The target is the Type II secretion system protein GspE N-terminal domain-containing protein from Cyanophyceae.

Target sequence: MQLGQILLQKKWISSEQLEEVIQLQISQKNRLGELLLQKGLIVNNQLEAALKEQYWRKNGFWVID

Starting antibody Fv, numbered sequentially along each chain: VH: QVQLVQSGAEVKKPGSSVKVSCKASGGTLRRFLISWVRQAPGQGLEWMGWINPLDDATNYAQKFQGRVIITADESSNTAYMELNSLKSEDTAVYYCAKSKVVQDDDDPDDYVYYIDIWGQGTMVTVSS VL: DIVLTQTPLSLPVSLGDQASISCRSSQSNPIYRRLSDFHWYLQKPGQSPKLLIYKVSNRFSGVPDRFSGSGSGTDFTLKISRVEAEDLGVYFCSQTGSDGRLTFGAGTKLELK

A model of the two together, with the target as the first chain:
Amino acid sequence: MQLGQILLQKKWISSEQLEEVIQLQISQKNRLGELLLQKGLIVNNQLEAALKEQYWRKNGFWVID
Amino acid sequence: QVQLVQSGAEVKKPGSSVKVSCKASGGTLRRFLISWVRQAPGQGLEWMGWINPLDDATNYAQKFQGRVIITADESSNTAYMELNSLKSEDTAVYYCAKSKVVQDDDDPDDYVYYIDIWGQGTMVTVSS
Amino acid sequence: DIVLTQTPLSLPVSLGDQASISCRSSQSNPIYRRLSDFHWYLQKPGQSPKLLIYKVSNRFSGVPDRFSGSGSGTDFTLKISRVEAEDLGVYFCSQTGSDGRLTFGAGTKLELK
Repeated sequence: MQLGQILLQKKWISSEQLEEVIQLQISQKNRLGELLLQKGLIVNNQLEAALKEQYWRKNGFWVID
Repeated sequence: QVQLVQSGAEVKKPGSSVKVSCKASGGTLRRFLISWVRQAPGQGLEWMGWINPLDDATNYAQKFQGRVIITADESSNTAYMELNSLKSEDTAVYYCAKSKVVQDDDDPDDYVYYIDIWGQGTMVTVSS
Repeated sequence: DIVLTQTPLSLPVSLGDQASISCRSSQSNPIYRRLSDFHWYLQKPGQSPKLLIYKVSNRFSGVPDRFSGSGSGTDFTLKISRVEAEDLGVYFCSQTGSDGRLTFGAGTKLELK
């Protein structure tokens, strides 16, 4: 499950916000997490939790919300 | 369903400029990466550049750098392409096109874009 | 700059034939190569181009299953299992570079013998 999808599932961002930030990546060449922080859409603790969950899902671990 | 409707055909003299419009309907221009692509008669497709209306950033093909200006006007939901210092070699059909931008399936910190909707094209003829 | 080399430039066929169109990318560096950046467009006579295949092998909505795309590394192929009259036109491959710029191949004209 990708970082953006994890953030949507947690309801920390809307699909509209995610689409806007992904479109900005083509212009600014920043990583998705960096742009989300810069736009104030998430905070560091949220990003760390979502990246940790992404690591767990990628490696086949069970994930709690 | 997004549609792109372009301005009508133009006949221009060498050394002049042309500005082609591209009006979006069925969606908000701000949400589209807009590319311009041209096709000389009997030739292939040539990408000219894009604009990202979210931040007005542009990216131009090196061949057109300094001659092309791509803009977007959110209030009219219209994108524009202006090509300056026209030459006979600029005789072509000019397309505006909408790109879809999505997160890459294998790298969530990267993006993928491809053109999914094309305008009808605008013939620009440059002759003396 | 990326160069996409399409072969053949002209492909005469009979209806019902199989057709195969190749596109080779000059981008040989695996760090900058992504399969996701590679797409096919069809331009029928008198029409605007239309998206046919995106991300190497995904058929766009409404594209018949007789069209298939494949590829790896720098070599990409579009196949038509059984050519129909509506398939005639010019096929363009495209690739997005790491700099966000788009490149098209020169086109392959699929035409009747």

All structures and binding effects described here are computational estimates, and none has been tested experimentally.

## VH R30L

R30L likely makes the binder looser than the parent sequence. In CDR-H1, Arg30 hydrogen-bonds through its backbone to target Gln23, whereas the leucine variant has no reliable pose. Leucine could make the same backbone bond, so that contact does not explain the loss.

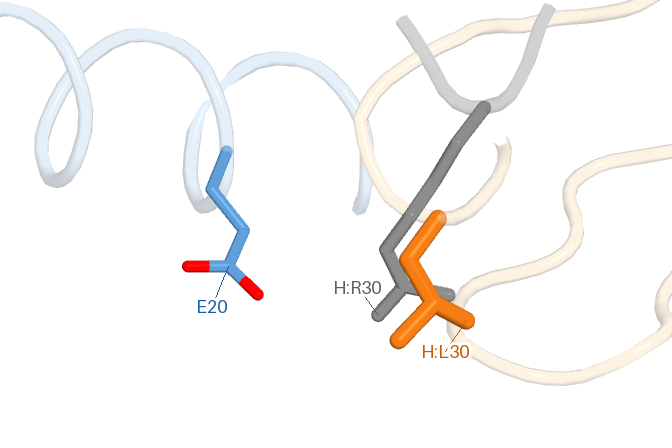
VH R30L beside target Glu20, with the old side chain in gray, the new one in orange and the target in blue. Each close-up shows one of several predicted models, with close polar atoms joined by dashes; the text counts only contacts that most of the models share.

## VH L54K

The binder with L54K is predicted to underperform the parent sequence. Leu54 in CDR-H2 rests against Glu20, Gln23 and Leu24 of a target helix, and with lysine the complex cannot be modeled confidently. Despite the nearby glutamate, this site may prefer compact nonpolar packing to a positive charge.

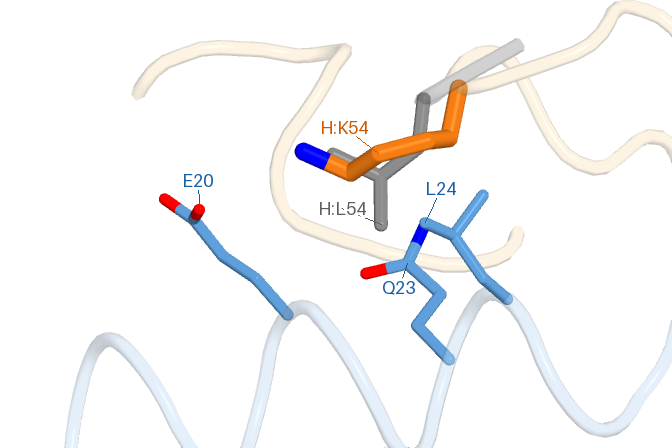
VH L54K with target Glu20, Gln23 and Leu24.

## VH D55I

The D55I variant is expected to bind less well and is dropped. Asp55, also in CDR-H2, lies against target Leu24 and hydrogen-bonds to target Ser27. The variant's placement is uncertain, but isoleucine has no side-chain acceptor for the serine hydroxyl, a plausible cause.

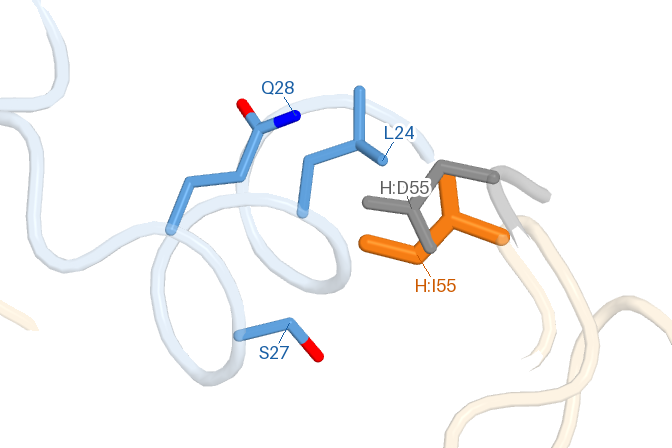
VH D55I with target Leu24, Ser27 and Gln28.

## VH L54F/P108D

For L54F/P108D, the computed effect on binding is negative. Phenylalanine enlarges the side chain facing target Glu20, Gln23 and Leu24, while aspartate replaces a CDR-H3 proline that grazes target Gln2, Leu3, Leu32 and Gln54. No dependable pose emerges, and either added bulk or an altered loop could be responsible.

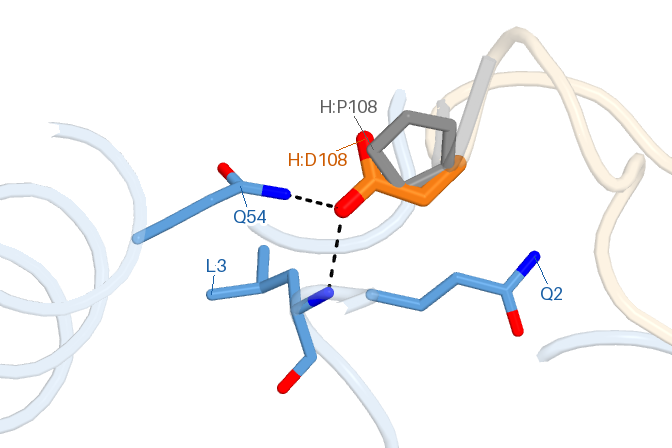
VH P108D with target Gln2, Leu3 and Gln54.

## VH R31K/Q103E

R31K/Q103E likely tightens binding, and this variant becomes the parent sequence. In CDR-H1, Lys31 keeps the arginine's salt bridge to target Glu16 but loses its packing. In CDR-H3, Gln103 packs only against target Gln2, whereas Glu103 also reaches target Ile22 and Leu32, bonds through its backbone to Gln2, and hydrogen-bonds to the backbone of target Gly4. Nearby, VH Asp105 gains a bond to Gln2 as VH Asp104 loses one.

A carboxylate suits the exposed amides at the start of a helix, where Gly4 lies, although neither substitution is tested alone.

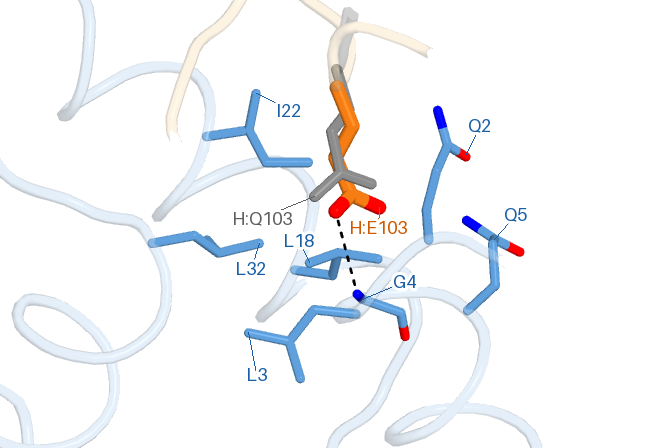
VH Q103E with target Gln2, Gly4, Ile22 and Leu32.

## VH D109E

The binder with D109E is predicted to outbind the parent sequence and replaces it. Asp109 in CDR-H3 packs against target Arg31, forms a salt bridge with it, and bonds through its backbone to target Gln25. Glutamate retains all of this, adds packing against target Leu3 and Leu51, and hydrogen-bonds to the backbones of target Leu32 and Gly33. The extra methylene apparently brings the acid within reach of another helix start. Bonds to the target's N-terminus also rearrange, with VH Glu103 now engaging the Gln5 backbone.

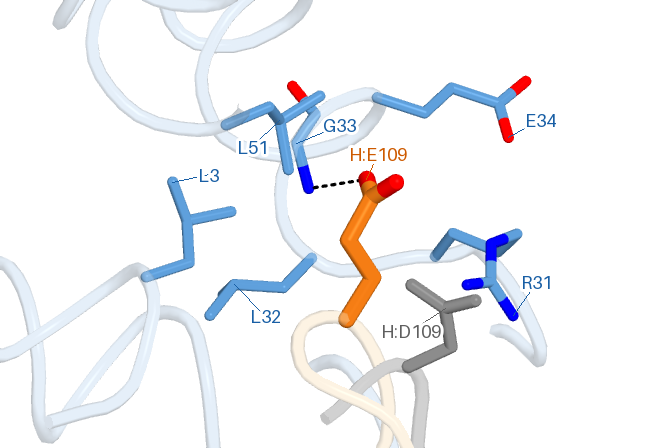
VH D109E with target Leu3, Arg31, Leu32, Gly33 and Leu51.

## VH L33N

The L33N variant has weaker predicted binding and is set aside. Both leucine and asparagine at this CDR-H1 position touch target Ile26, but a polar amide is probably a poorer partner for its hydrocarbon side chain. VH Glu103 and Asp105 also lose contacts with the target's N-terminus.

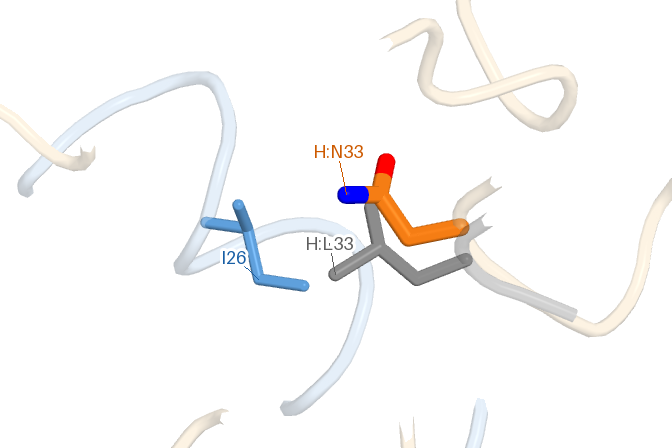
VH L33N with target Ile26.

## VH E109F

Computed against the parent sequence, E109F is strongly negative for binding. Phenylalanine still packs against target Arg31 and Leu51 and keeps the backbone bond to Gln25. It forfeits the salt bridge, the contact with target Leu3 and the bonds to target Leu32 and Gly33, suggesting that packing cannot replace the carboxylate.

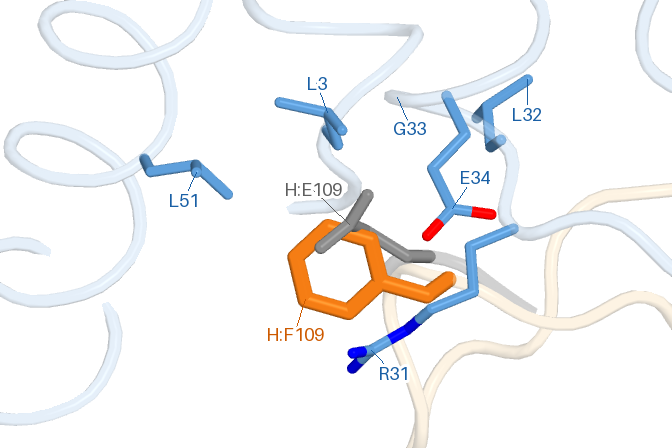
VH E109F with target Leu3, Arg31, Leu32, Gly33 and Leu51.

## VH L54D/Y111G

L54D/Y111G likely makes the binder much looser, and no trustworthy pose is obtained. Aspartate puts a negative charge where leucine packs beside target Glu20, while glycine removes the CDR-H3 ring that covers target Gln25 and Ile26. Charge repulsion and lost packing may both contribute.

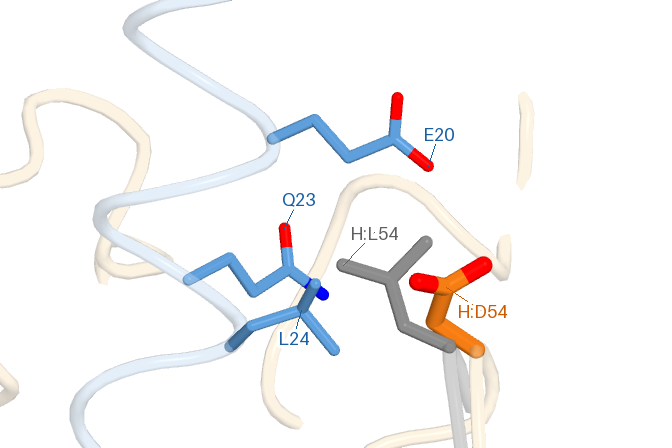
VH L54D, laid onto the parent's pose, with target Glu20, Gln23 and Leu24.

## VL F38L

The binder with F38L is predicted to roughly match the parent sequence, which is retained. Neither side chain at this CDR-L1 position makes a persistent contact with the target, consistent with the neutral result.

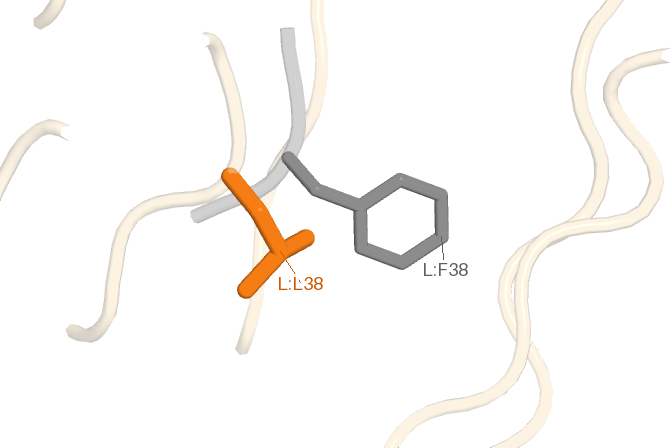
VL F38L, with no target residue close enough to be drawn.

## VH V102S/E109Y

The V102S/E109Y variant is expected to bind far less well and is discarded. Val102 in CDR-H3 only brushes target Ile22, whereas Glu109 holds the network around target Arg31, Leu32 and Gly33. The variant cannot be placed with confidence. The phenylalanine result makes loss of the acid the likelier cause, though a contribution from serine is not excluded.

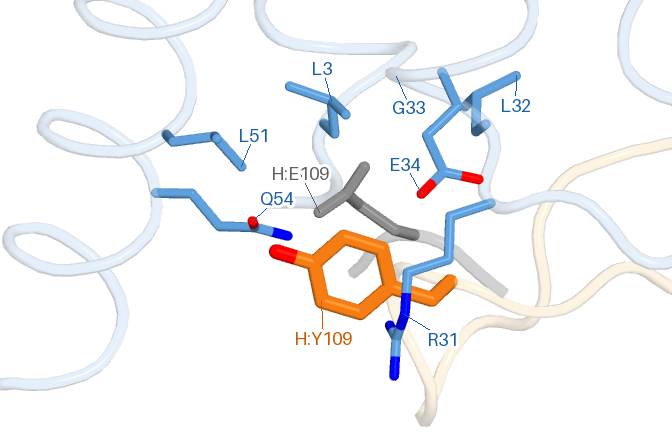
VH E109Y with target Leu3, Arg31, Leu32, Gly33 and Leu51.

## VH D105L

For D105L, the computed outcome is weaker binding. Asp105 in CDR-H3 bonds through its backbone to target Gln2, which leucine scarcely reaches, and the backbone bond from VH Asp106 to target Lys58 also disappears. Since both losses involve the binder's main chain, aspartate may help maintain the loop's shape.

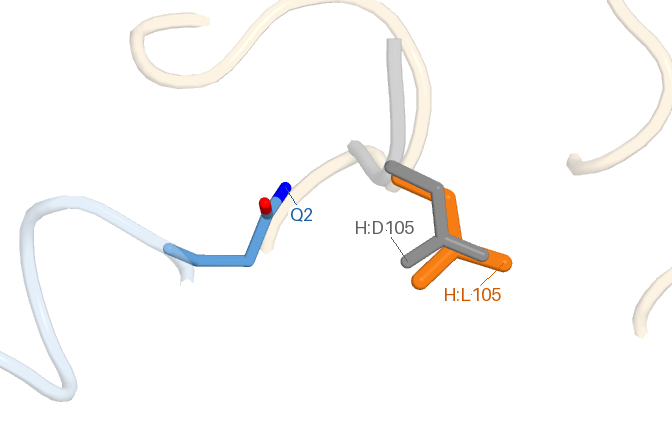
VH D105L with target Gln2.

## VL G100D

G100D likely gives a tighter binder and is carried into the parent sequence. Gly100 in CDR-L3 has no lasting contact, but aspartate packs against target Ile26 and forms a salt bridge with target Lys29. The benefit plausibly comes from supplying an opposite charge beside the hydrophobic contact. VH Phe32 also gains a backbone bond to target Gln23 and VH Ala57 meets target Ser27, while VH Glu103 loses its packing against target Gly4.

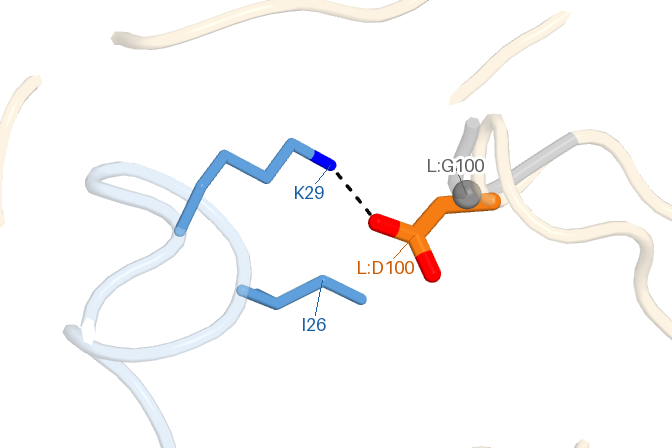
VL G100D with target Ile26 and Lys29.

## VH K31G/Y111H

The binder with K31G/Y111H is predicted to fall far short of the parent sequence. Lys31 by now only skims target Gln23, as does glycine, and histidine still packs against target Gln25 and Ile26 as tyrosine does. These local contacts explain little. Elsewhere, VH Glu109 loses its salt bridge to target Arg31 and VH Asp106 its bond to target Lys58, suggesting a CDR-H3 shift that cannot be assigned to either substitution.

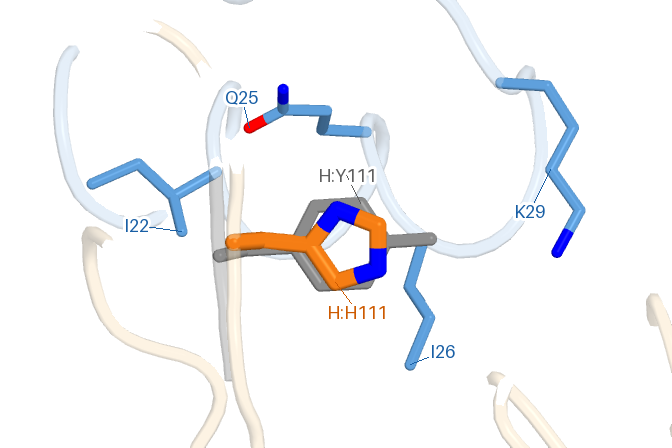
VH Y111H with target Ile22, Gln25, Ile26 and Lys29.

## VH N52R

The N52R variant has much weaker predicted binding and is rejected. Asn52 in CDR-H2 hydrogen-bonds to target Ser27 and to both the side chain and backbone of target Gln23. Arginine bonds to the target backbone at Gln23 and Ile26 and packs against Gln23 and Leu24, but loses both bonds to side chains. VH Arg30, Phe32 and Leu54 also lose contacts with Gln23, so the longer residue probably displaces its neighbors.

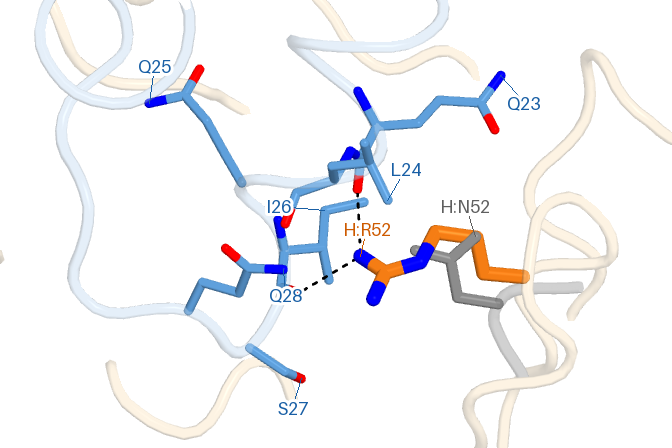
VH N52R with target Gln23, Leu24, Ile26 and Ser27.

## VH D110N

The computed effect of D110N on binding is essentially flat, and the parent sequence stands. Asp110 in CDR-H3 is in marginal contact with target Gln25 and Arg31, and asparagine with Gln25 alone. Unlike that of VH Glu109, this charge appears dispensable.

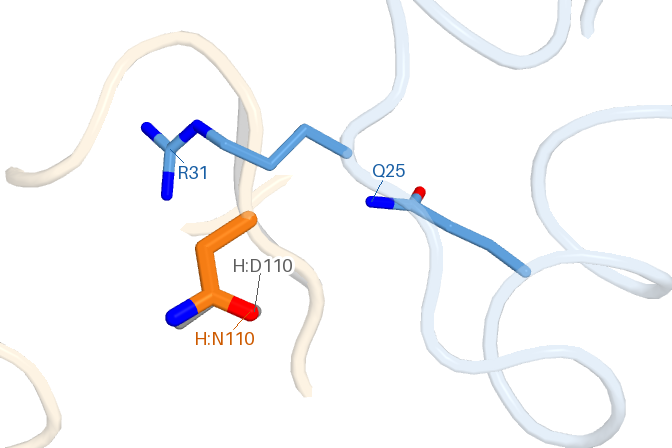
VH D110N with target Gln25 and Arg31.

## The final design and the target's preferences

The best design combines VH R31K/Q103E/D109E with VL G100D. It is predicted to bind far better than the starting antibody, with moderate confidence in the modeled interface.

Final sequence: VH: QVQLVQSGAEVKKPGSSVKVSCKASGGTLRKFLISWVRQAPGQGLEWMGWINPLDDATNYAQKFQGRVIITADESSNTAYMELNSLKSEDTAVYYCAKSKVVEDDDDPEDYVYYIDIWGQGTMVTVSS VL: DIVLTQTPLSLPVSLGDQASISCRSSQSNPIYRRLSDFHWYLQKPGQSPKLLIYKVSNRFSGVPDRFSGSGSGTDFTLKISRVEAEDLGVYFCSQTGSDDRLTFGAGTKLELK

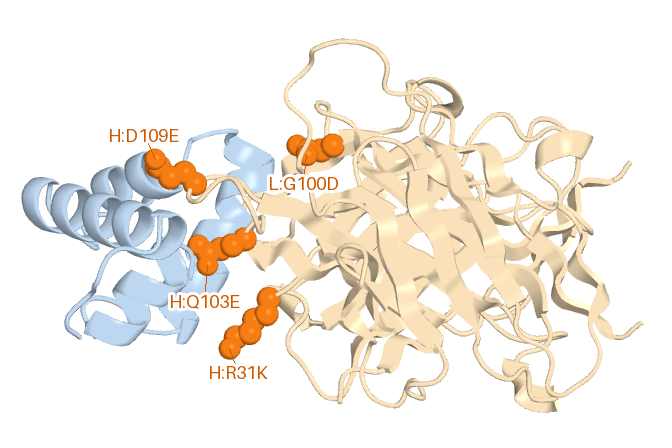
The final complex, with the target in pale blue, the binder in pale orange and side chains that differ from the start as orange spheres.

The predictions favor a hydrophobic cluster around target Ile26, supplied by VH Leu33, Trp50, Tyr111 and Tyr113, with VH Val101 and Leu54 covering more of the same helix. Short polar side chains at VH Asn52 and Asp55 suit target Gln23 and Ser27, and VH Arg30 pairs with target Glu20 in the final model.

They also favor precisely placed acids: VH Glu109 at target Arg31 and the Gly33 backbone, VL Asp100 at target Lys29, and probably VH Glu103 at the Gly4 backbone. Changes to avoid in VH include an aromatic at position 109, arginine at 52, asparagine at 33, lysine at 54, and aliphatic residues at 30, 55 or 105. Every variant replacing VH Tyr111 also fares much worse in the models, though always with a second substitution present.